The target is thioredoxin from Bacillales, a small protein that reduces disulfide bonds in other proteins.

Target sequence: MEAVTTLTALQDRIADSDQLLVYVSHPTCSVCHSLKPQVEEMLTEFPDIEAVAIDSDQVPEIAGAYSIFTVPVVLFFLDGRETLRRARFVPIGELTHQLERLQEMRG

Starting binder, a nanobody (VHH): QLQLVESGGGLVQAGGSLRLSCTASGSANSMGWFRQGPGKEREFVASIEVGGGRTYYVDSVKGRFTISRDNAKNTLYLQMNSLKSEDTAVYYCAALNYTPDGDVVHWGKGTRVTVSS

The two are predicted to dock like this:
């Protein structure tokens, strides 16, 4: 999963990607370390979804810009618009089903 | 619909203290405070997980601000000590609810805090 190191770079990726998953974390978050490899494994089922990671300690303005209360957060953008967010406790099976439904809605 | 009503904002001298309150009309999974200073983007200040009481703070307020909640009254507090001019902002209460279709964020109208030097 590619790391993004500025808010501007993140916003550029959101604007430039048809389907983008954003993984928000920070280095001392043990739940984030446990969840990230599960998200990466899930993404192998979705070859058309691009994915980036962003460190909320390195880029603290992301919390205000995207209403981040805690980490981890998974944000999903469809054609530049946030269509899904899951925070803190993210069951991978539910996330997978939600992404499948959103891709079907694109038609 | 979840409604959030902030109070406690005002004018205070640098080095002073203020306590913000936010009353929620219903339950939330997490609640927090964000702020927006003049000409700035909204920034995270602090949050608390309702179920476990775990708190989070932006580095610039650690040791000066304390977030807390009164479960019986569905009221969120922000105790702000050692206030600085850079703390001048509109402070927004926010709540995060988990739903089957994805998580939803709710916002209050804000309360203004002005810190004079």
């Amino acid at each position: 999963m590619e790391a993004v190191t500025t808010l501007t770079a993140l916003q550029d990726r959101i604007a430039d990607s048809d389907q983008l998953l954003v993984y928000v974390s920070h280095p001392t978050c043990s739940v984030c370390h446990s969840l990230k490899p599960q998200v990466e494994e899930m993404l192998t089922e979705f070859p058309d979804i691009e994915a980036v990671a962003i460190d909320s300690d390195q880029v603290p303005e992301i919390a205000g810009a995207y209403s981040i209360f805690t980490v981890p957060v998974v944000l999903f953008f469809l054609d530049g618009r946030e269509t899904l967010r899951r925070a803190r406790f993210v069951p991978i099976g539910e996330l997978t089903h939600q992404l499948e439904r959103l891709q079907e809605m694109r038609g | 619909q979840l409604q959030l009503v902030e109070s406690g904002g005002g004018l205070v001298q640098a080095g002073g203290s203020l306590r913000l309150s936010c009353t929620a009309s219903g339950s939330a999974n997490s609640m927090g405070w964000f702020r927006q200073g003049p000409g700035k983007e909204r920034e995270f200040v602090a949050s608390i997980e309702v179920g476990g009481g775990r708190t989070y703070y932006v580095d610039s307020v650690k040791g000066r601000f304390t977030i807390s909640r009164d479960n019986a009254k569905n009221t969120l507090y922000l105790q702000m000590n050692s206030l600085k001019s850079e703390d001048t902002a509109v402070y927004y209460c926010a709540a995060l609810n988990y739903t089957p279709d994805g998580d939803v964020v709710h916002w209050g109208k804000g309360t203004r805090v002005t810190v004079s030097s």

The site spans the target's Ser67 to Thr70 loop, the Leu84 to Ala87 strand, the following loop residues Arg88 and Phe89, and nearby helices. At the start, binder Phe34, Phe44, Ser47, Ala94, Leu96 and Val105 gather around target Phe69, while the binder's third variable loop, CDR3, meets the strand. Numbering is sequential along each chain, with no antibody scheme. All structures and outcomes here are computed, so experiments could show something different.

If the binder takes on Ser47 to Leu and Asp103 to Tyr, its engagement is predicted to be severely impaired. Ser47 hydrogen bonds to the backbone of target Phe69. Asp103 pairs backbones with target Arg85, forms a salt bridge with Arg86 and hydrogen bonds to the Ala87 backbone. The design has no reliable pose; losing either the hydroxyl or the charge could be responsible.

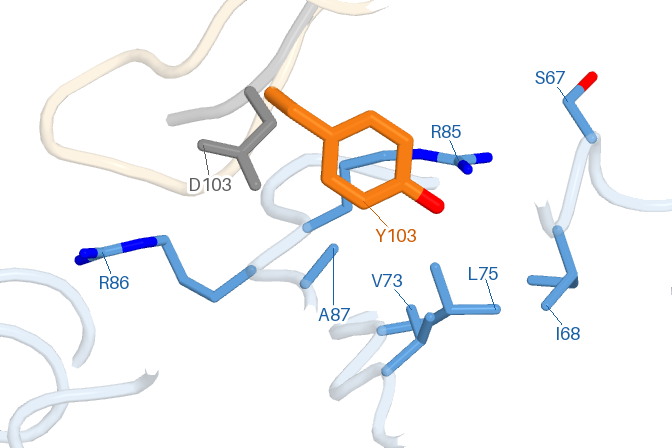
Asp103 to Tyr is laid onto the incumbent's pose near target Arg85, Arg86 and Ala87, with the old side chain gray, the new one orange and target residues blue. The close-ups each come from a single predicted structure, whose polar contacts are dashed; the text goes by what most predictions agree on, which may be fewer bonds.

The model suggests that Pro100 to Phe with Asp103 to Ile leaves affinity far lower than before. The Pro100 backbone hydrogen bonds to target Gln98 in the incumbent, but the new contacts are uncertain. Removing proline may loosen CDR3, and isoleucine cannot form a salt bridge with target Arg86.

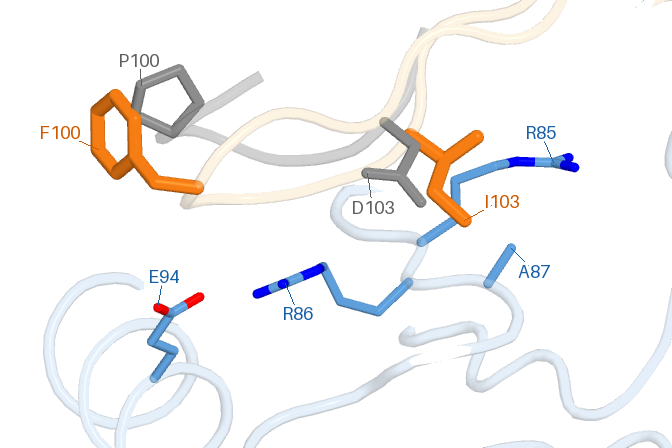
Pro100 to Phe and Asp103 to Ile are overlaid on the incumbent near target Arg85, Arg86, Ala87 and Glu94.

Consider Glu49 to Lys with Asp103 to Tyr. The pair badly hurts predicted binding. Binder Glu49, in CDR2, forms a salt bridge with target Arg88, so this design removes acids facing both Arg86 and Arg88 and adds a potentially repulsive lysine. No dependable pose is available to check that reading.

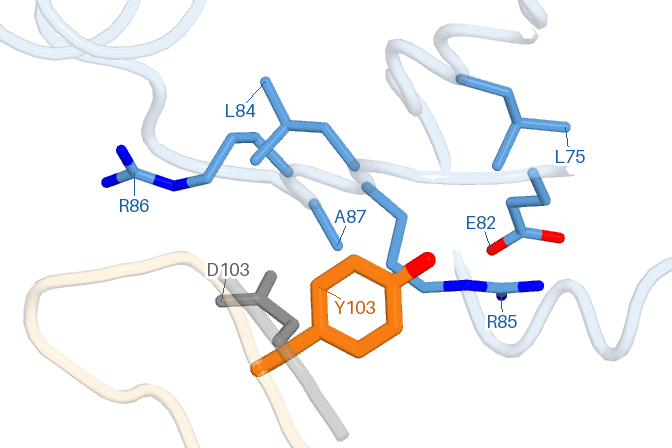
Asp103 to Tyr is overlaid on the incumbent beside target Leu84, Arg85, Arg86 and Ala87.

With Gly32 to Trp, the binder's engagement is expected to be greatly weakened. Gly32, just after CDR1, only grazes target Phe69. The mutant cannot be placed with confidence, perhaps because its indole occupies space the target ring needs.

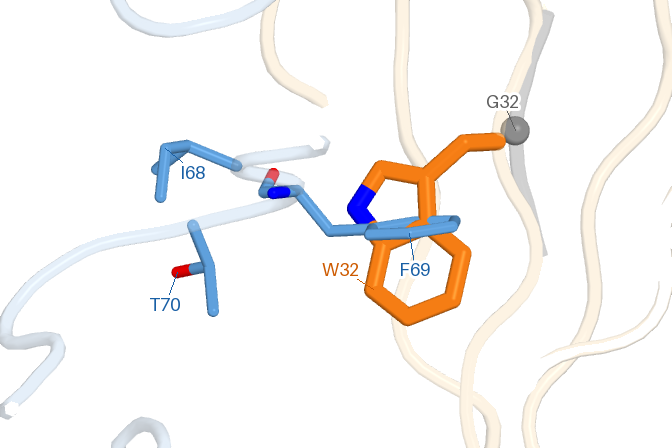
Gly32 to Trp is laid onto the incumbent's pose near target Ile68, Phe69 and Thr70.

The model suggests that Ala94 to Arg leaves affinity much lower. Ala94, at the base of CDR3, rests its methyl group against target Phe69. A long, charged side chain probably fits poorly in this hydrophobic space, though its contacts are unresolved.

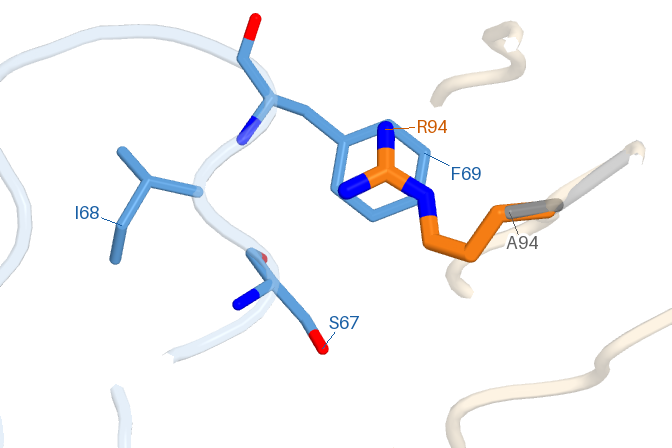
Ala94 to Arg is overlaid on the incumbent beside target Ser67, Ile68 and Phe69.

Let's talk about Gly32 to Ile. It sharply reduces predicted binding, and the light contact with target Phe69 gives way to an uncertain pose. Since branched and aromatic replacements both fare badly, glycine's small size seems to be its value here.

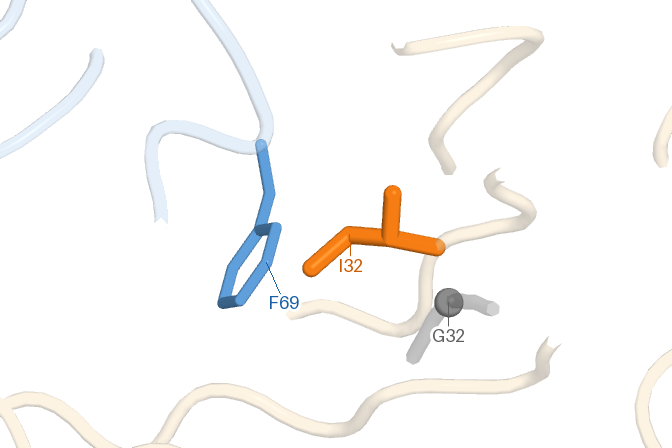
Gly32 to Ile is shown with target Phe69.

If the binder takes on Ala94 to Tyr and Asp101 to Gln, its modelled engagement falls steeply. Ala94 lies against target Phe69, whereas Asp101 only brushes target Leu84 and Gln98. Crowding at position 94 would agree with the arginine result, but there is no trustworthy pose and the two effects cannot be separated.

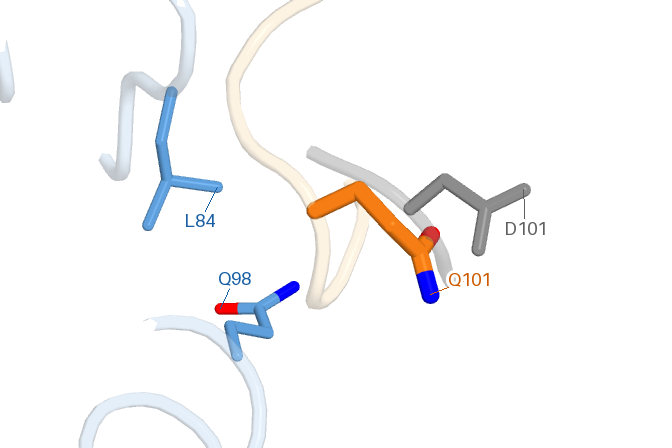
Asp101 to Gln is overlaid on the incumbent near target Leu84 and Gln98.

The model suggests that Arg54 to Trp leaves affinity higher than before. Arg54, in CDR2, holds a positive charge close to target Arg88. Tryptophan makes little contact with that residue, so relief of repulsion is a likelier explanation than packing. Binder Arg42 also gains a hydrogen bond to the backbone of target Gly64. This design becomes the incumbent.

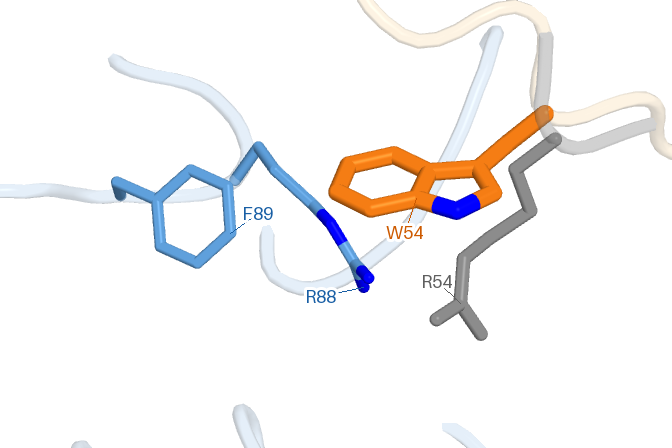
Arg54 to Trp is shown with target Arg88 and Phe89.

Consider Tyr98 to Thr with Val105 to Ile. Together they help predicted binding. Position 98 stays peripheral, skimming target Arg86 instead of Ala87 and Arg88. Ile105 keeps valine's packing against target Phe69 and Arg85 but gives up Ser67, which binder Trp107 now contacts. A snugger CDR3 is plausible, and both mutations carry forward.

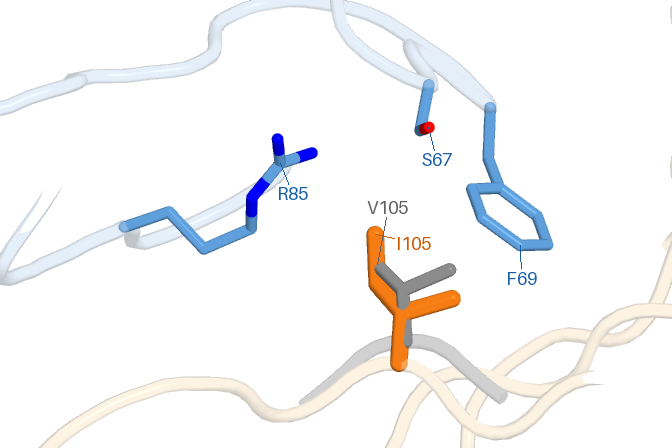
Val105 to Ile is shown with target Ser67, Phe69 and Arg85.

If the binder takes on Ser30 to Phe, its engagement is predicted to be enhanced. The CDR1 serine scarcely reaches target Phe69, while phenylalanine packs against Phe69, Thr70 and Arg88. The ring appears to fill open space between the two target loops. Phe30 joins the incumbent.

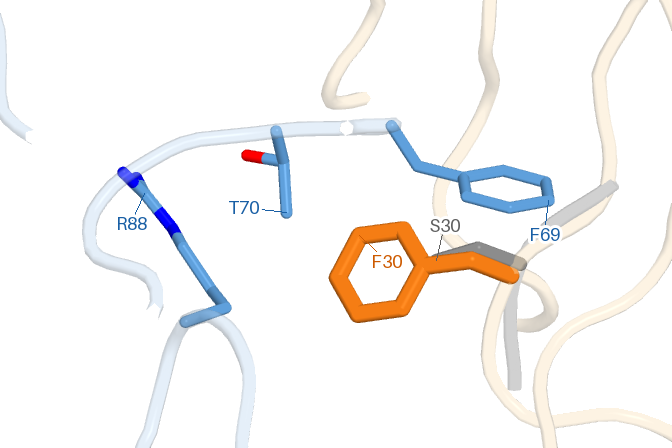
Ser30 to Phe is shown with target Phe69, Thr70 and Arg88.

The model suggests that returning Ile105 to Val leaves affinity about where it was. Both pack against target Phe69 and Arg85, and valine regains target Ser67. Either branched hydrophobic residue seems adequate, which cautions against crediting the earlier paired gain to isoleucine. The incumbent keeps Ile105.

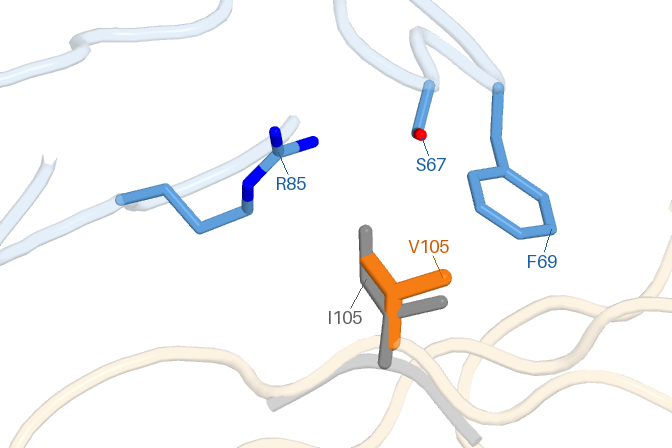
Ile105 to Val is shown with target Ser67, Phe69 and Arg85.

Let's look at Asp101 to Leu. It greatly hurts predicted binding. Although marginal at the start, Asp101 forms a salt bridge with target Arg101 in the current incumbent. Leucine cannot supply that charge, which may be why no reliable pose emerges.

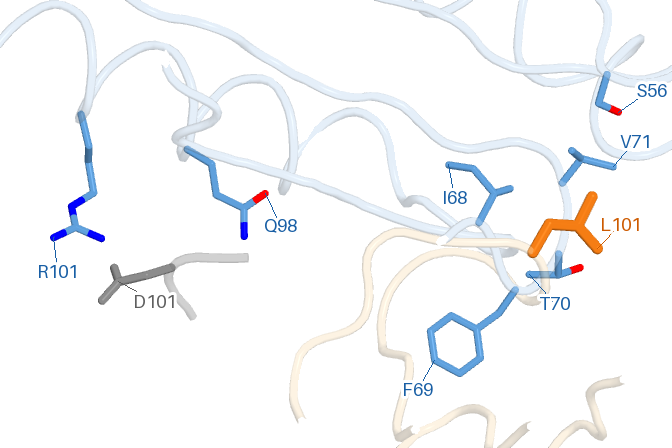
Asp101 to Leu is overlaid on the incumbent, with target Phe69, Thr70, Gln98 and Arg101 among the residues drawn.

With Glu49 to Trp and Trp54 to Asp, engagement is expected to be enhanced. Glu49 by now lacks its salt bridge and only grazes target Phe89, whereas Trp49 packs against that ring. Position 54 goes from light contact with target Arg88 to no consistent contact. Aromatic packing may explain the gain, though an acid near Arg88 could also help from a distance. Both mutations enter the incumbent.

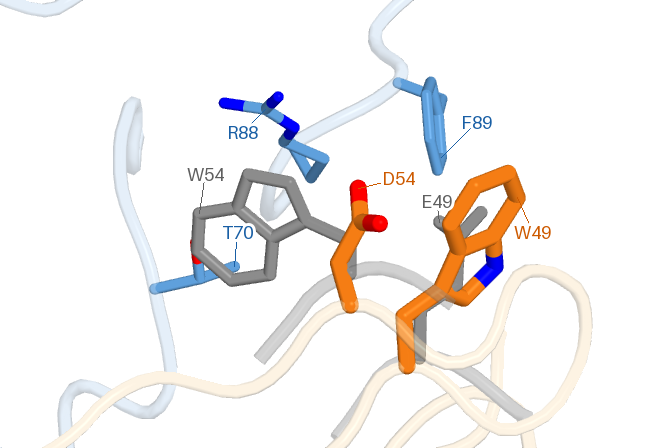
Glu49 to Trp and Trp54 to Asp are shown with target Thr70, Arg88 and Phe89.

The model suggests that Ser47 to Met with Gly102 to Leu leaves affinity far lower. Methionine lacks the hydroxyl that bonds to the target Phe69 backbone. Gly102 skims target Leu84, Arg85, Arg86 and Gln98, where leucine may be too bulky. With the pose unresolved, either explanation remains possible.

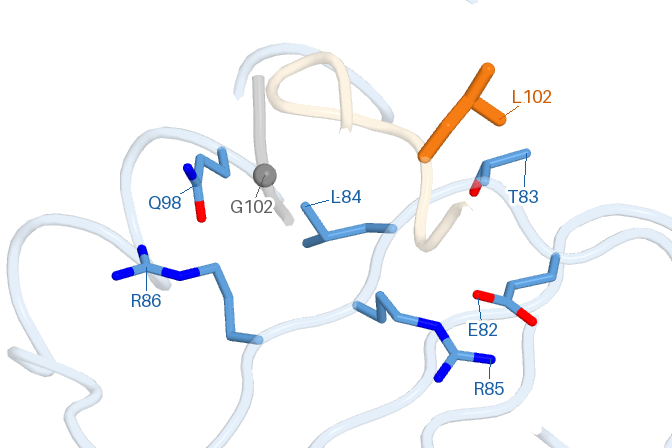
Gly102 to Leu is laid onto the incumbent's pose near target Leu84, Arg85, Arg86 and Gln98.

Consider Phe30 to Met with Ala95 to Ile. The pair severely hurts predicted binding and yields no dependable pose. In the incumbent, Phe30 packs against target Phe69, Thr70, Arg88 and now Phe89, while Ala95 hardly touches Phe69. Flexible methionine may replace the ring poorly, or isoleucine may distort the base of CDR3.

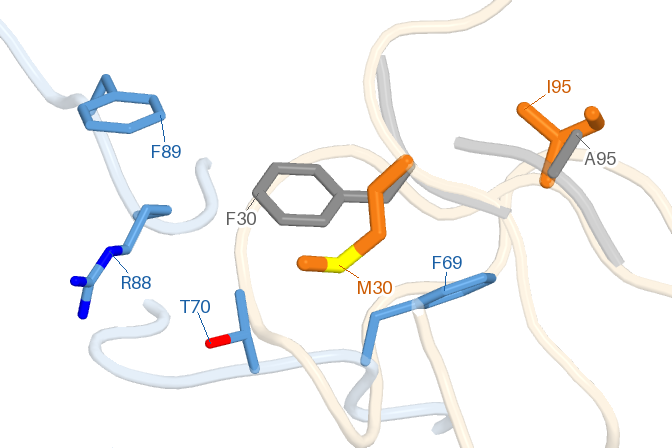
Phe30 to Met and Ala95 to Ile are overlaid on the incumbent near target Phe69, Thr70, Arg88 and Phe89.

If the binder takes on Phe30 to Leu and Trp49 to Phe, its engagement is predicted to be impaired. Leu30 keeps target Phe69 and Thr70 but loses Arg88 and Phe89, and position 49 shifts from target Phe89 to Arg88. Binder Phe34 also loses target Gly64. Neither smaller side chain covers Phe89, a plausible source of the cost.

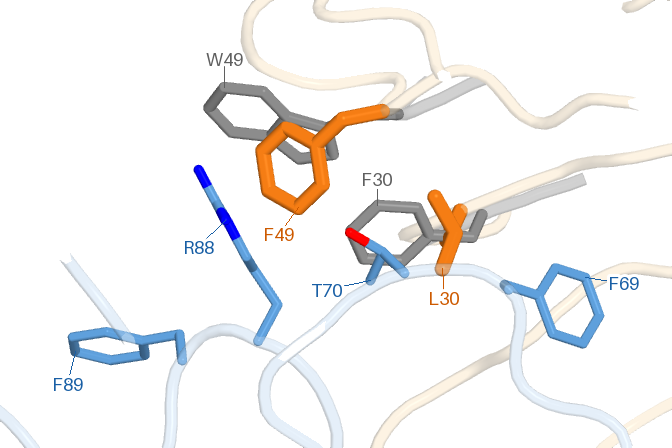
Phe30 to Leu and Trp49 to Phe are shown with target Phe69, Thr70, Arg88 and Phe89.

The model suggests that Tyr56 to Gly with Ile105 to Met leaves affinity lower than before. Tyr56, at the far end of CDR2, lies against target Thr70, while glycine makes no lasting contact. Met105 retains target Phe69 and Arg85 and adds Ser67. The contacts point toward the missing tyrosine ring, although neither mutation is tested alone.

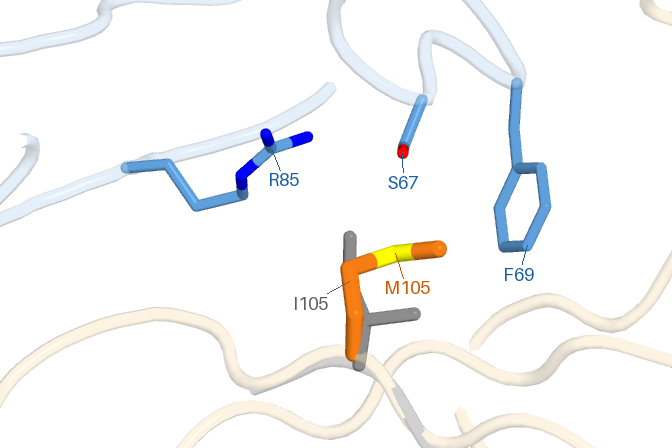
Ile105 to Met is shown with target Ser67, Phe69 and Arg85.

Let's talk about Tyr56 to Asn with Gly102 to Gln. They greatly reduce predicted binding. Asn56 trades packing against target Thr70 for glancing contact with Phe69 and Thr70. Gln102 still brushes target Arg85 and Gln98, but no longer Leu84 or Arg86. Binder Asp101 gains a backbone hydrogen bond to target Gln98, and binder Trp107 loses target Ser67. A shift in CDR3 may compound the loss of tyrosine.

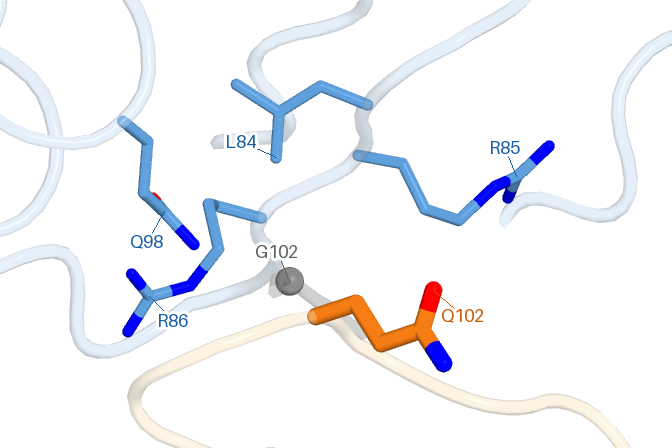
Gly102 to Gln is shown with target Leu84, Arg85, Arg86 and Gln98.

With Asp101 to Phe, engagement is expected to be severely impaired. The ring cannot maintain the salt bridge to target Arg101, and the pose becomes unreliable. The matching leucine result suggests that this position needs its charge, or at least its polarity.

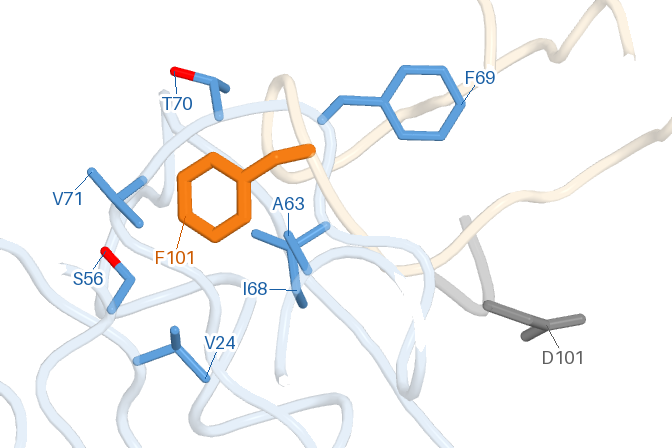
Asp101 to Phe is overlaid on the incumbent, with target Ala63, Ile68, Phe69 and Thr70 among the residues drawn.

The best design overall carries Ser30 to Phe, Glu49 to Trp, Arg54 to Asp, Tyr98 to Thr and Val105 to Ile. Its predicted binding is far better than that of the start, and its interface is modelled with confidence.

Final sequence: QLQLVESGGGLVQAGGSLRLSCTASGSANFMGWFRQGPGKEREFVASIWVGGGDTYYVDSVKGRFTISRDNAKNTLYLQMNSLKSEDTAVYYCAALNTTPDGDVIHWGKGTRVTVSS

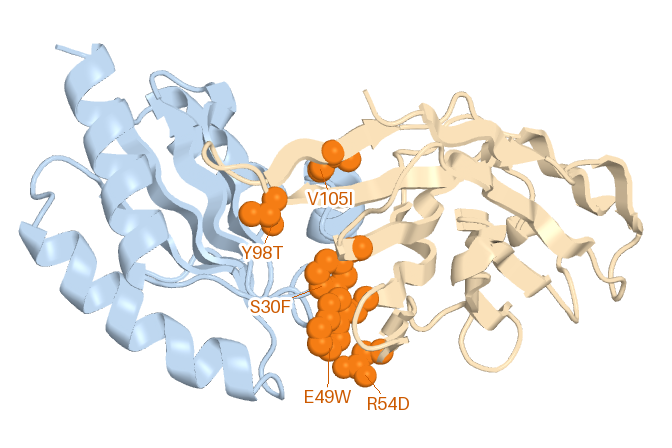
The whole final complex is shown with the target pale blue, the binder pale orange and side chains that differ from the start as orange spheres.

The predictions favor a binder that encloses target Phe69 in a largely hydrophobic pocket, built here from Phe30, Phe34, Phe44, Ala94, Leu96 and Ile or Val at 105. Small residues suit the pocket's interior: Gly32 and Ala94 appear to leave room for the ring, and Ser47 bonds to its backbone. Aromatic bulk is favored around the rim, where binder Phe30 and Trp49 cover target Phe89 and binder Tyr56 covers target Thr70. Binder Arg42 and Trp107 add contact with target Ser67.

Along the target's strand and adjoining helix, the predictions favor an acidic CDR3, with binder Asp103 facing target Arg86, binder Asp101 facing target Arg101, and Pro100 and Gly102 retained. They disfavor large side chains at binder positions 32 and 94, hydrophobic replacements for Asp101, and positive charge near target Arg88. The support for binder positions 47, 49, 56, 100, 102 and 103 comes from contacts and paired mutations, so their individual contributions are less certain.